Scientist: The target is a nucleotidyl transferase AbiEii/AbiGii toxin family protein from Arachidicoccus.

Target sequence: MTAQSPNVPFAVRTVSPMHCLLEKMLLLHELYRIPEIPSRYIPGTSRHLYDIVHLYDKLQGEGVKIDWNLLNKLRMHRSRWLGRATTVYRESCHRKLCFIPPFRLLGPLMDDYRRLRKEVIFDPSWEFPVLIGRIQQINASLNGIQWPYLENDRHLALLTKTA

Starting nanobody, numbered sequentially along the chain: QVQLQESGGGLVQAGGSLRLSCAASGTILSKYIAGWYRQAPGKEREFVATINSRGSIEYADSVKGRFTISRDNAKNTVYLQMNSLKPEDTAVYYCAVLSASVTAAGNPLFYWGQGTQVTVSS

Folding the sequences together gives this model.
């Protein structure tokens, strides 16, 4: 919802493709860090994976580079607003962000994505294996390395330690 | 092209055992996160077990202590040893692998088998 006030000099908030991309990446980073996340949280979330790939491809096609300053502003805002522990947000910074689904969620996500493709996406769309591969590539590019493998949720927990 | 072939399913009485195999071709399985899912009629796919590229293992609570996942790198195969089977374990079991290596070419990195039926009679 956007609004303007003629007597207050502020910009009407418009969500740019970059802003949307980064928020979805942070959303999934946070979601996939919930310990033993129940499968009931998965319905409806595969769309975020689809949107990340779509938005990233659009921005790359336009020659637009990832806005790391915006990412930092968004993660700091989410840290204050959502009340999550500081360690979660240290892990959402440049080079540590992870929105690749852990292996144990891939089945439920595949089922959710099949429903999304059938009921919501009417244009040609990636098969789930291709979608996940693109997610891995995008995440690896953002971190400047090959993604160090989806080792399990414990891999992400190692990133919460200060050593 | 990566291909996965499950085998070892069948009919077994409650309390019995089965060993599922997932043979991979077209790649080196040790560089993958590999695992098993299952799907009973009318239900969503349920995570069963996974073994990552470093050998670390995770099980669903419902199978912990009864099922054992393992990998034989020489045979390029992942196994699921299922002991103390219950009627609730009846499902189609799927092998799945996720590549830990990403290429600039954007090749698909997640692969899924056709499934093998396991039926546990009471």
């Amino acid at each position: 919802m956007t609004a303007q006030s003629p007597n207050v000099p502020f910009a009407v908030r418009t969500v740019s493709p970059m802003h949307c991309l980064l928020e979805k990446m942070l959303l999934l980073h946070e979601l996939y860090r919930i310990p033993e996340i129940p499968s009931r949280y998965i319905p409806g979330t595969s769309r975020h994976l689809y949107d990340i790939v779509h938005l990233y491809d659009k921005l790359q096609g336009e020659g637009v580079k990832i806005d790391w300053n915006l990412l930092n502003k968004l993660r700091m805002h989410r840290s204050r607003w959502l009340g999550r522990a500081t360690t979660v947000y240290r892990e959402s910074c440049h080079r540590k962000l992870c929105f690749i689904p852990p292996f144990r969620l891939l089945g439920p996500l595949m089922d959710d994505y099949r429903r999304l493709r059938k009921e919501v996406i009417f244009d040609p769309s990636w098969e789930f294996p291709v979608l996940i591969g693109r997610i891995q590539q995008i995440n690896a590019s953002l971190n400047g390395i090959q993604w160090p493998y989806l080792e399990n949720d414990r891999h992400l927990a190692l990133l919460t330690k200060t050593a | 092209q990566v291909q996965l072939q499950e085998s070892g399913g069948g009919l077994v009485q409650a309390g019995g055992s089965l060993r599922l195999s997932c043979a991979a071709s077209g790649t080196i399985l040790s560089k993958y996160i590999a695992g098993w899912y299952r799907q009973a009629p009318g239900k969503e796919r349920e995570f069963v077990a996974t073994i990552n590229s470093r050998g670390s293992i995770e099980y669903a609570d419902s199978v912990k202590g009864r099922f054992t996942i393992s990998r034989d790198n020489a045979k390029n195969t992942v196994y699921l040893q299922m002991n103390s089977l219950k009627p609730e374990d009846t499902a189609v079991y799927y092998c799945a692998v996720l590549s830990a290596s990403v290429t600039a070419a954007g090749n698909p990195l997640f692969y899924w088998g056709q499934g093998t039926q396991v039926t546990v009679s009471s």

None of these binders has been made or tested, so all structures and binding effects are predictions.

In the first trial, is the nanobody a worse binder after S53→T, A100→V and S101→R?

Colleague: No, it is predicted to bind better, and this becomes the baseline. In CDR2, S53 only grazes target Y149, whereas T53 hydrogen bonds to target E151 through both backbone and side chain. In CDR3, position 100 shifts from target Y149 to L150, and the longer R101 reaches target W147. Any of these could contribute.

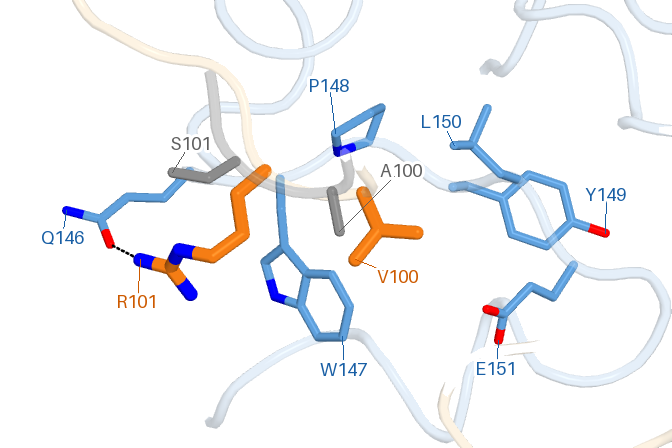
A100→V and S101→R near target W147, Y149 and L150, with old side chains gray, new ones orange and target residues blue. Throughout, dashed lines are the polar contacts of just the one model drawn; the text follows the consensus of the predictions, so the two can differ.

Scientist: Is I33→F with S99→N and F110→G an upgrade?

Colleague: No, it's a large predicted downgrade, with no reliable bound arrangement. In the baseline, I33 meets target F103, L150 and E151, the S99 backbone bonds to target Q136, and F110 nestles against target L106, F128 and P129. Glycine would leave that hydrophobic patch uncovered, though the other swaps may also hurt.

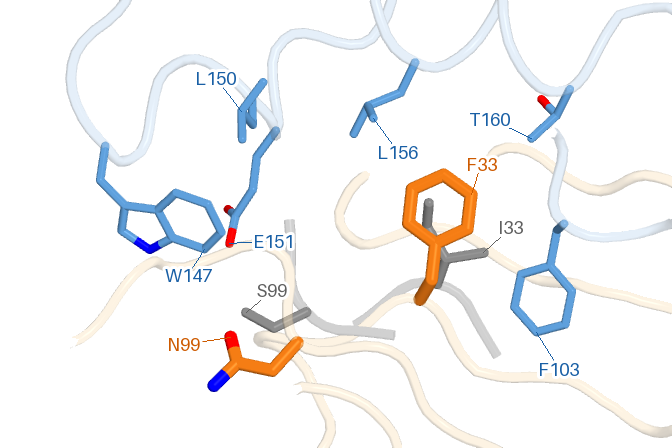
I33→F and S99→N near target F103, L150 and E151.

Scientist: What is the net effect of I33→R alone?

Colleague: A net gain in predicted binding, so R33 is carried forward. This CDR1 residue still lies against target F103, but now forms salt bridges with target E151 and D153. Arginine seems to suit a site where an aromatic ring borders acids, offering a hydrocarbon stem and a positive tip. The gain comes despite framework Y37 losing hydrogen bonds to the target backbone at R104 and L106.

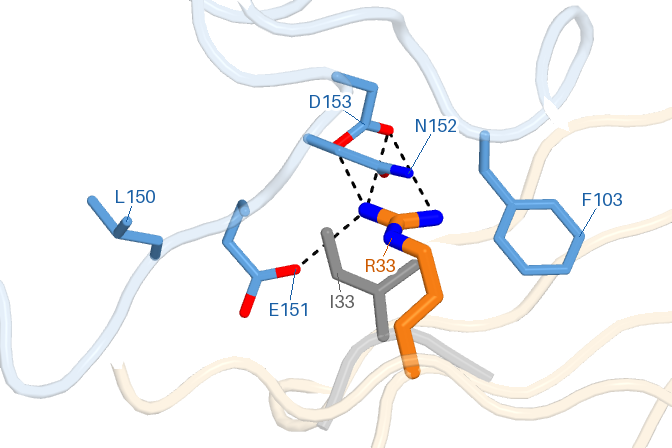
I33→R beside target F103, E151 and D153.

Scientist: Does T50→W with R101→W compromise binding?

Colleague: Yes, severely in the prediction, which finds no convincing complex. Binder T50 sits against target F103, while R101 only brushes target W147. A bulky tryptophan at 50 may crowd that phenylalanine, but the two swaps can't be separated.

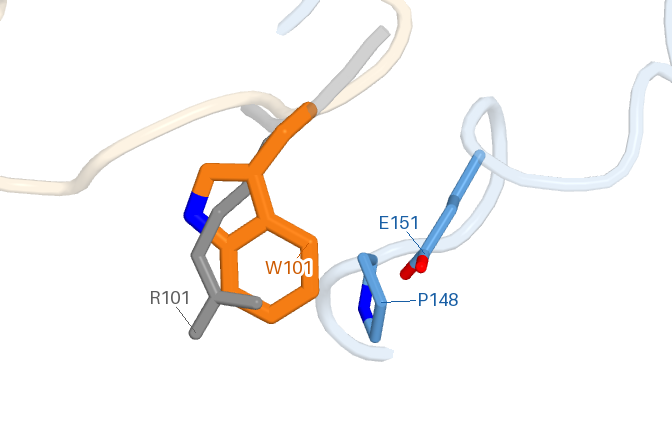
R101→W near target P148 and E151.

Scientist: Would you expect T103→V to help the binder engage?

Colleague: No, predicted engagement seems unaffected, and the baseline stays. The backbone of binder T103 hydrogen bonds to target Q137, which the similarly shaped valine merely skims. Neither that bond nor the threonine hydroxyl appears essential.

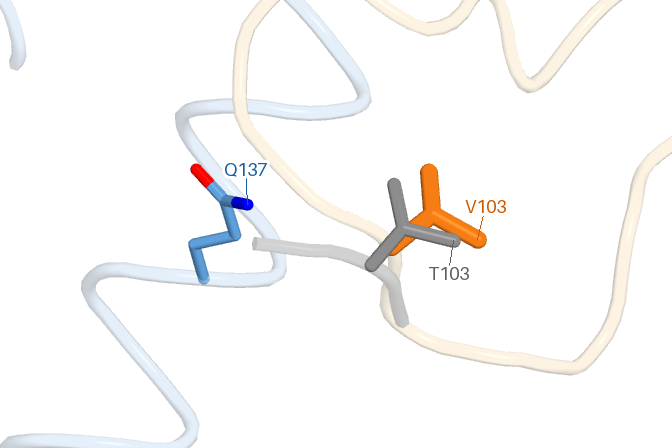
T103→V beside target Q137.

Scientist: Is it a worse binder after R33→G, A104→G and L109→I?

Colleague: Yes, it is predicted to bind far worse, and its placement becomes uncertain. Glycine cannot supply R33's salt bridges or its contact with target F103, a plausible cause. The CDR3 swaps may add to the damage, although A104 hardly meets target Q137 and L109 rests only on target G133.

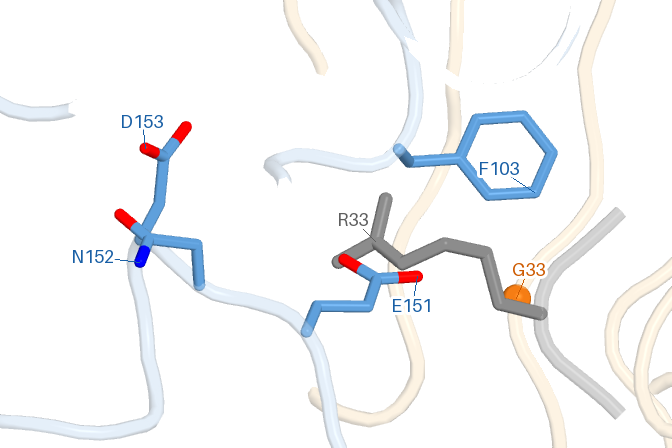
R33→G near target F103, E151 and D153.

Scientist: Is V100→E with T103→V an upgrade?

Colleague: No, it's a predicted sideways move, so neither is kept. V100 leans on target Y149, while E100 lies along target W147 and L150 without gaining a salt bridge. Here binder V103 retains the bond to target Q137, which uses the backbone and so needn't depend on threonine.

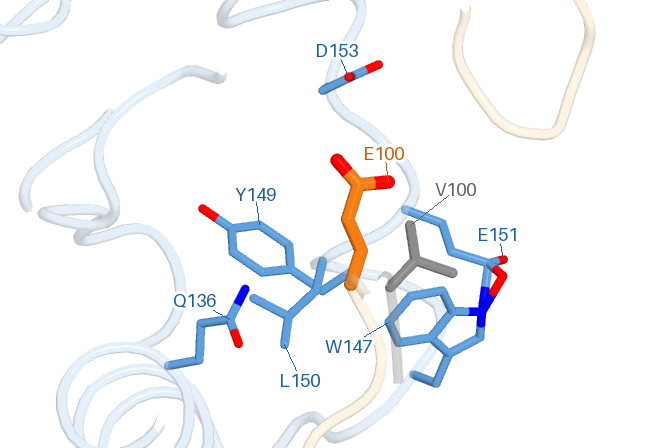
V100→E near target W147, Y149 and L150.

Scientist: What is the net effect of R33→I, N52→T and G106→L?

Colleague: No net effect is predicted, and the baseline stands. I33 keeps target F103 but gives up the salt bridges. Meanwhile, two marginal positions become engaged: T52 hydrogen bonds to target D153, and binder L106 reaches target W126, V130 and R134. Those additions may offset the lost charge pairing.

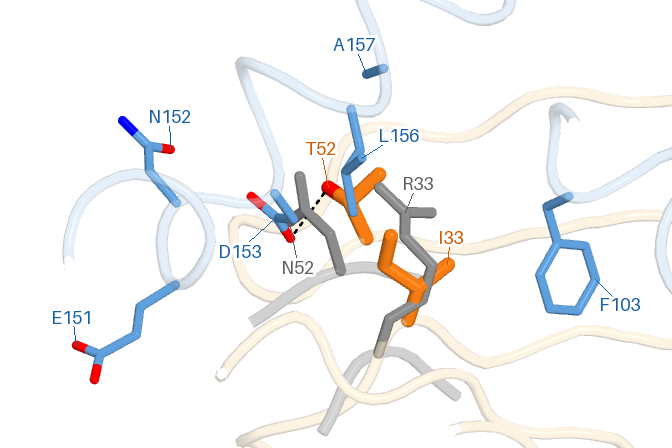
R33→I and N52→T near target F103, D153 and L156.

Scientist: Do G35→W, Y59→R and V102→Y compromise binding?

Colleague: Yes, the predicted loss is large, with no dependable binding mode. In the baseline, G35 and Y59 lightly touch target F103 and R104 respectively, and V102 fits against target Q136, Q137 and L150. There may be too little room for large rings at 35 or 102.

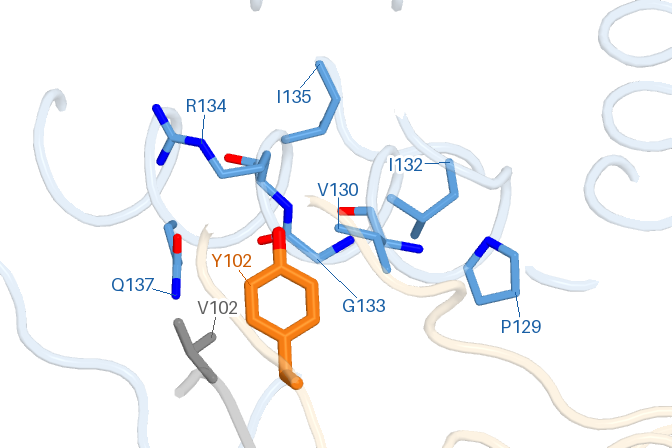
V102→Y, laid onto the earlier design's pose, near target G133, R134 and Q137.

Scientist: Would you expect N107→R with L109→S to help?

Colleague: Yes, it is expected to help, and both swaps join the baseline. Where L109 simply rests on target G133, S109 hydrogen bonds to target Q136 and the G133 backbone, and makes a backbone-to-backbone bond with target P129. A small polar residue probably lets CDR3 settle closer to this helix. R107, like the asparagine before it, makes only glancing contact, so serine is the likelier contributor, though it isn't tried alone.

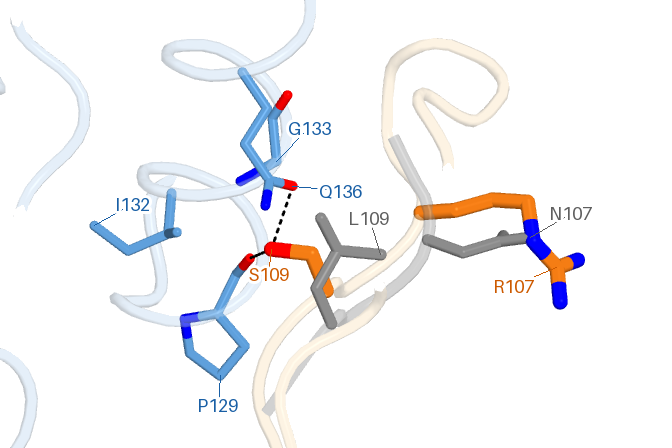
L109→S and N107→R near target P129, G133 and Q136.

Scientist: Is it a worse binder after T50→W, A96→L and V100→K?

Colleague: Yes, much worse by prediction. The enlarged residues at 50 and 96 still meet target F103, but binder R33 loses both that ring and its salt bridge to target E151. K100 also drops valine's contact with E151 and finds no lasting partner. Extra bulk around target F103 may be displacing R33.

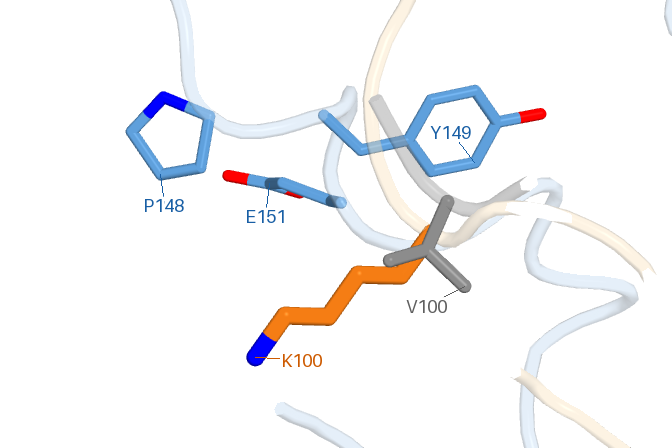
V100→K near target P148, Y149 and E151.

Scientist: Is G106→R with F110→L an upgrade?

Colleague: No, it is modelled as a sideways move and isn't kept. R106 reaches target W126, and L110 covers the same target L106, F128 and P129 as phenylalanine, suggesting that the patch doesn't require an aromatic ring. In the framework, Y37 regains bonds to the target backbone while R45 loses a salt bridge to target D111.

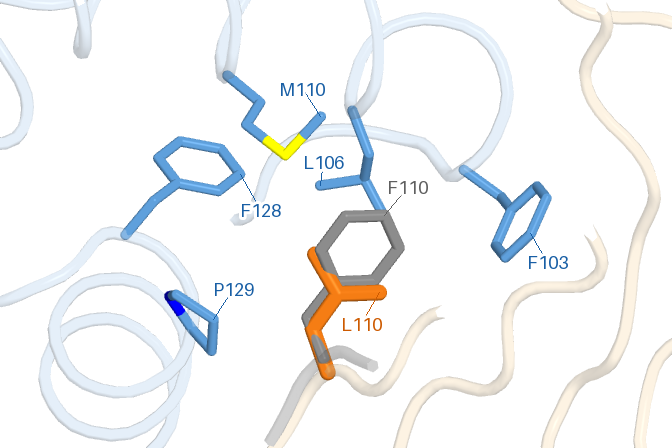
F110→L near target L106, F128 and P129.

Scientist: What is the net effect of G35→S, L98→M and V100→I?

Colleague: A large net loss in predicted binding. S35 has no stable target contact, M98 keeps target L106 but loses F103, and I100 meets target E151 just as valine does. Binder Y37 also loses its packing against target F103 and its bond to target G107, and S99 lets go of target Q136. Modest enlargements together seem to unsettle the neighboring interface.

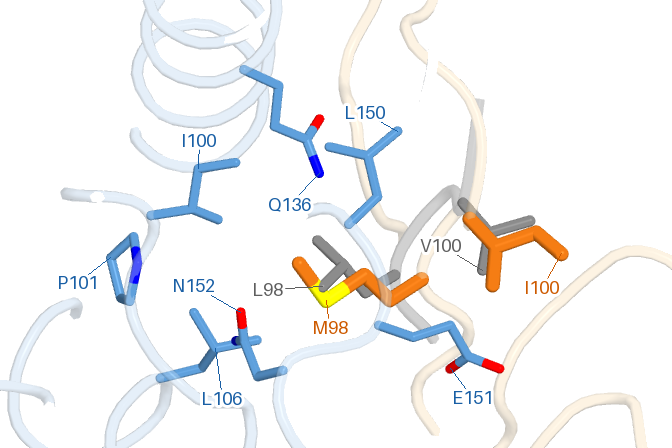
L98→M and V100→I near target L106, Q136 and E151.

Scientist: Do L98→I, S109→E and F110→R compromise binding?

Colleague: Yes, heavily, and no trustworthy complex is predicted. Arginine would bring charge into the hydrophobic patch that F110 covers, and glutamate may be too long for serine's close hydrogen bonds. Isoleucine also changes the shape facing target F103 and L106, so the blame can't be assigned.

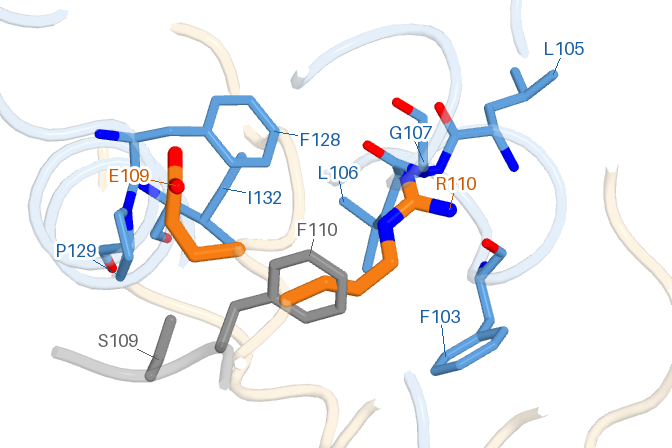
F110→R and S109→E, laid onto the earlier design's pose, near target L106, F128 and P129.

Scientist: Would you expect L98→V with F110→L to help?

Colleague: No, computed engagement is about the same, so the baseline holds. V98 keeps target L106 but loses F103, while L110 keeps target F128 and P129 but loses L106. Smaller hydrophobic residues seem tolerable, perhaps because binder Y37 gains bonds to the target backbone. Losing the contact between position 98 and target F103 therefore needn't be costly in itself.

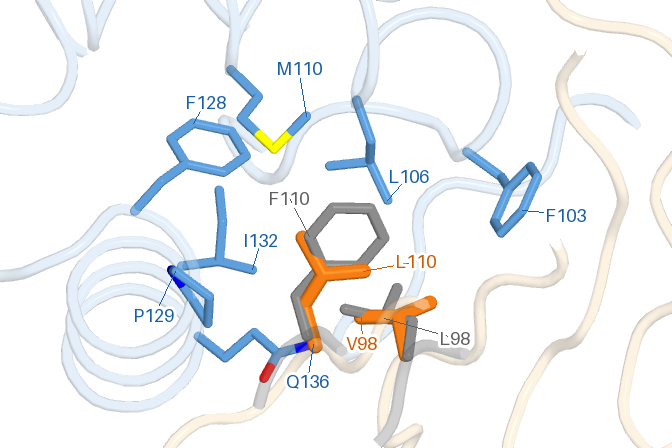
F110→L and L98→V near target F103, L106, F128 and P129.

Scientist: Is it a worse binder after R33→S, R101→L and F110→Y?

Colleague: Yes, it is predicted to bind worse. Short, neutral S33 loses the salt bridges and scarcely reaches target F103. L101 settles against target W147, and Y110 trades target L106 for I132, while binder R45 loses its bridge to target D111. The lost charge pairs are a likely cause, despite a new one between binder K64 and target E36.

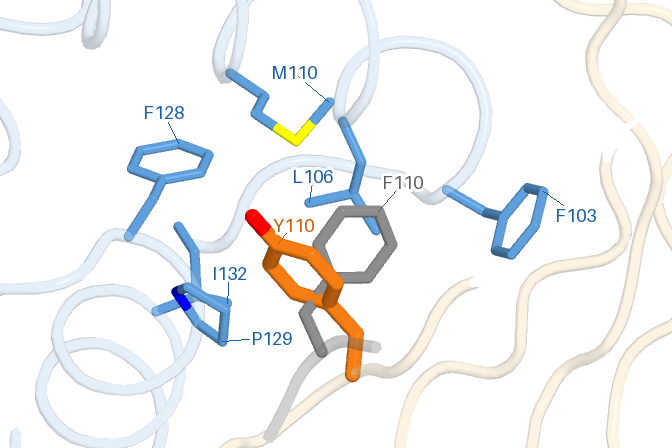
F110→Y near target F128, P129 and I132.

Scientist: Is L98→K with P108→V and F110→I an upgrade?

Colleague: No, it's a steep predicted downgrade, leaving no clear docking position. All three original binder residues make nonpolar contacts: L98 with target F103 and L106, P108 with target P129 and V130, and F110 with the patch around target F128. Burying lysine's charge is a reasonable suspect, though removing proline could also loosen CDR3.

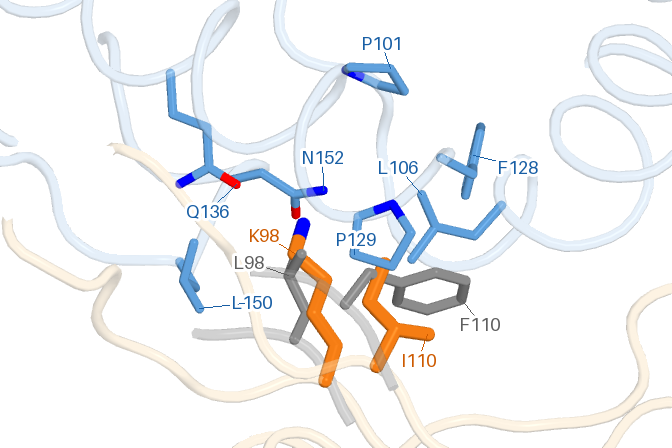
L98→K and F110→I near target L106, F128 and P129.

Scientist: Which design comes out best overall?

Colleague: The one carrying I33→R, S53→T, A100→V, S101→R, N107→R and L109→S. It is predicted to bind far better than the starting nanobody, with a confidently modelled interface.

Final sequence: QVQLQESGGGLVQAGGSLRLSCAASGTILSKYRAGWYRQAPGKEREFVATINTRGSIEYADSVKGRFTISRDNAKNTVYLQMNSLKPEDTAVYYCAVLSVRVTAAGRPSFYWGQGTQVTVSS

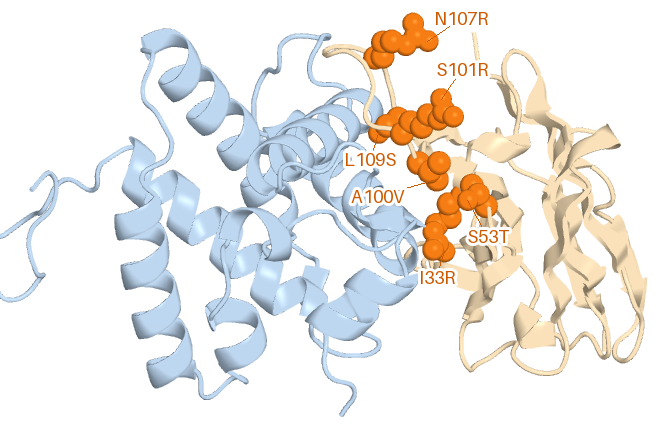
The whole final complex, with the target pale blue, the binder pale orange and side chains that differ from the start as orange spheres.

Scientist: So what does this target want from a binder?

Colleague: The predictions favor a snug enclosure for target F103, built from binder R33, Y37, F47, T50, A96 and L98. Next to it, target E151 and D153 suit arginine at 33 and small hydrogen bonding residues at 52, 53 and 56. Framework E44, R45 and E58 add salt bridges to target R115, D111 and R104 respectively.

In CDR3, the predictions favor a small polar residue such as serine at 109, against the helix bearing target G133 and Q136, and phenylalanine or leucine at 110 over target F128 and P129. Binder positions 103 and 106 appear more forgiving.

The warnings come from combined swaps, so they are less certain: avoid extra bulk at binder positions 35, 50 and 96, charge at 98, 109 and 110, and cutting 33 or 110 down to a tiny residue.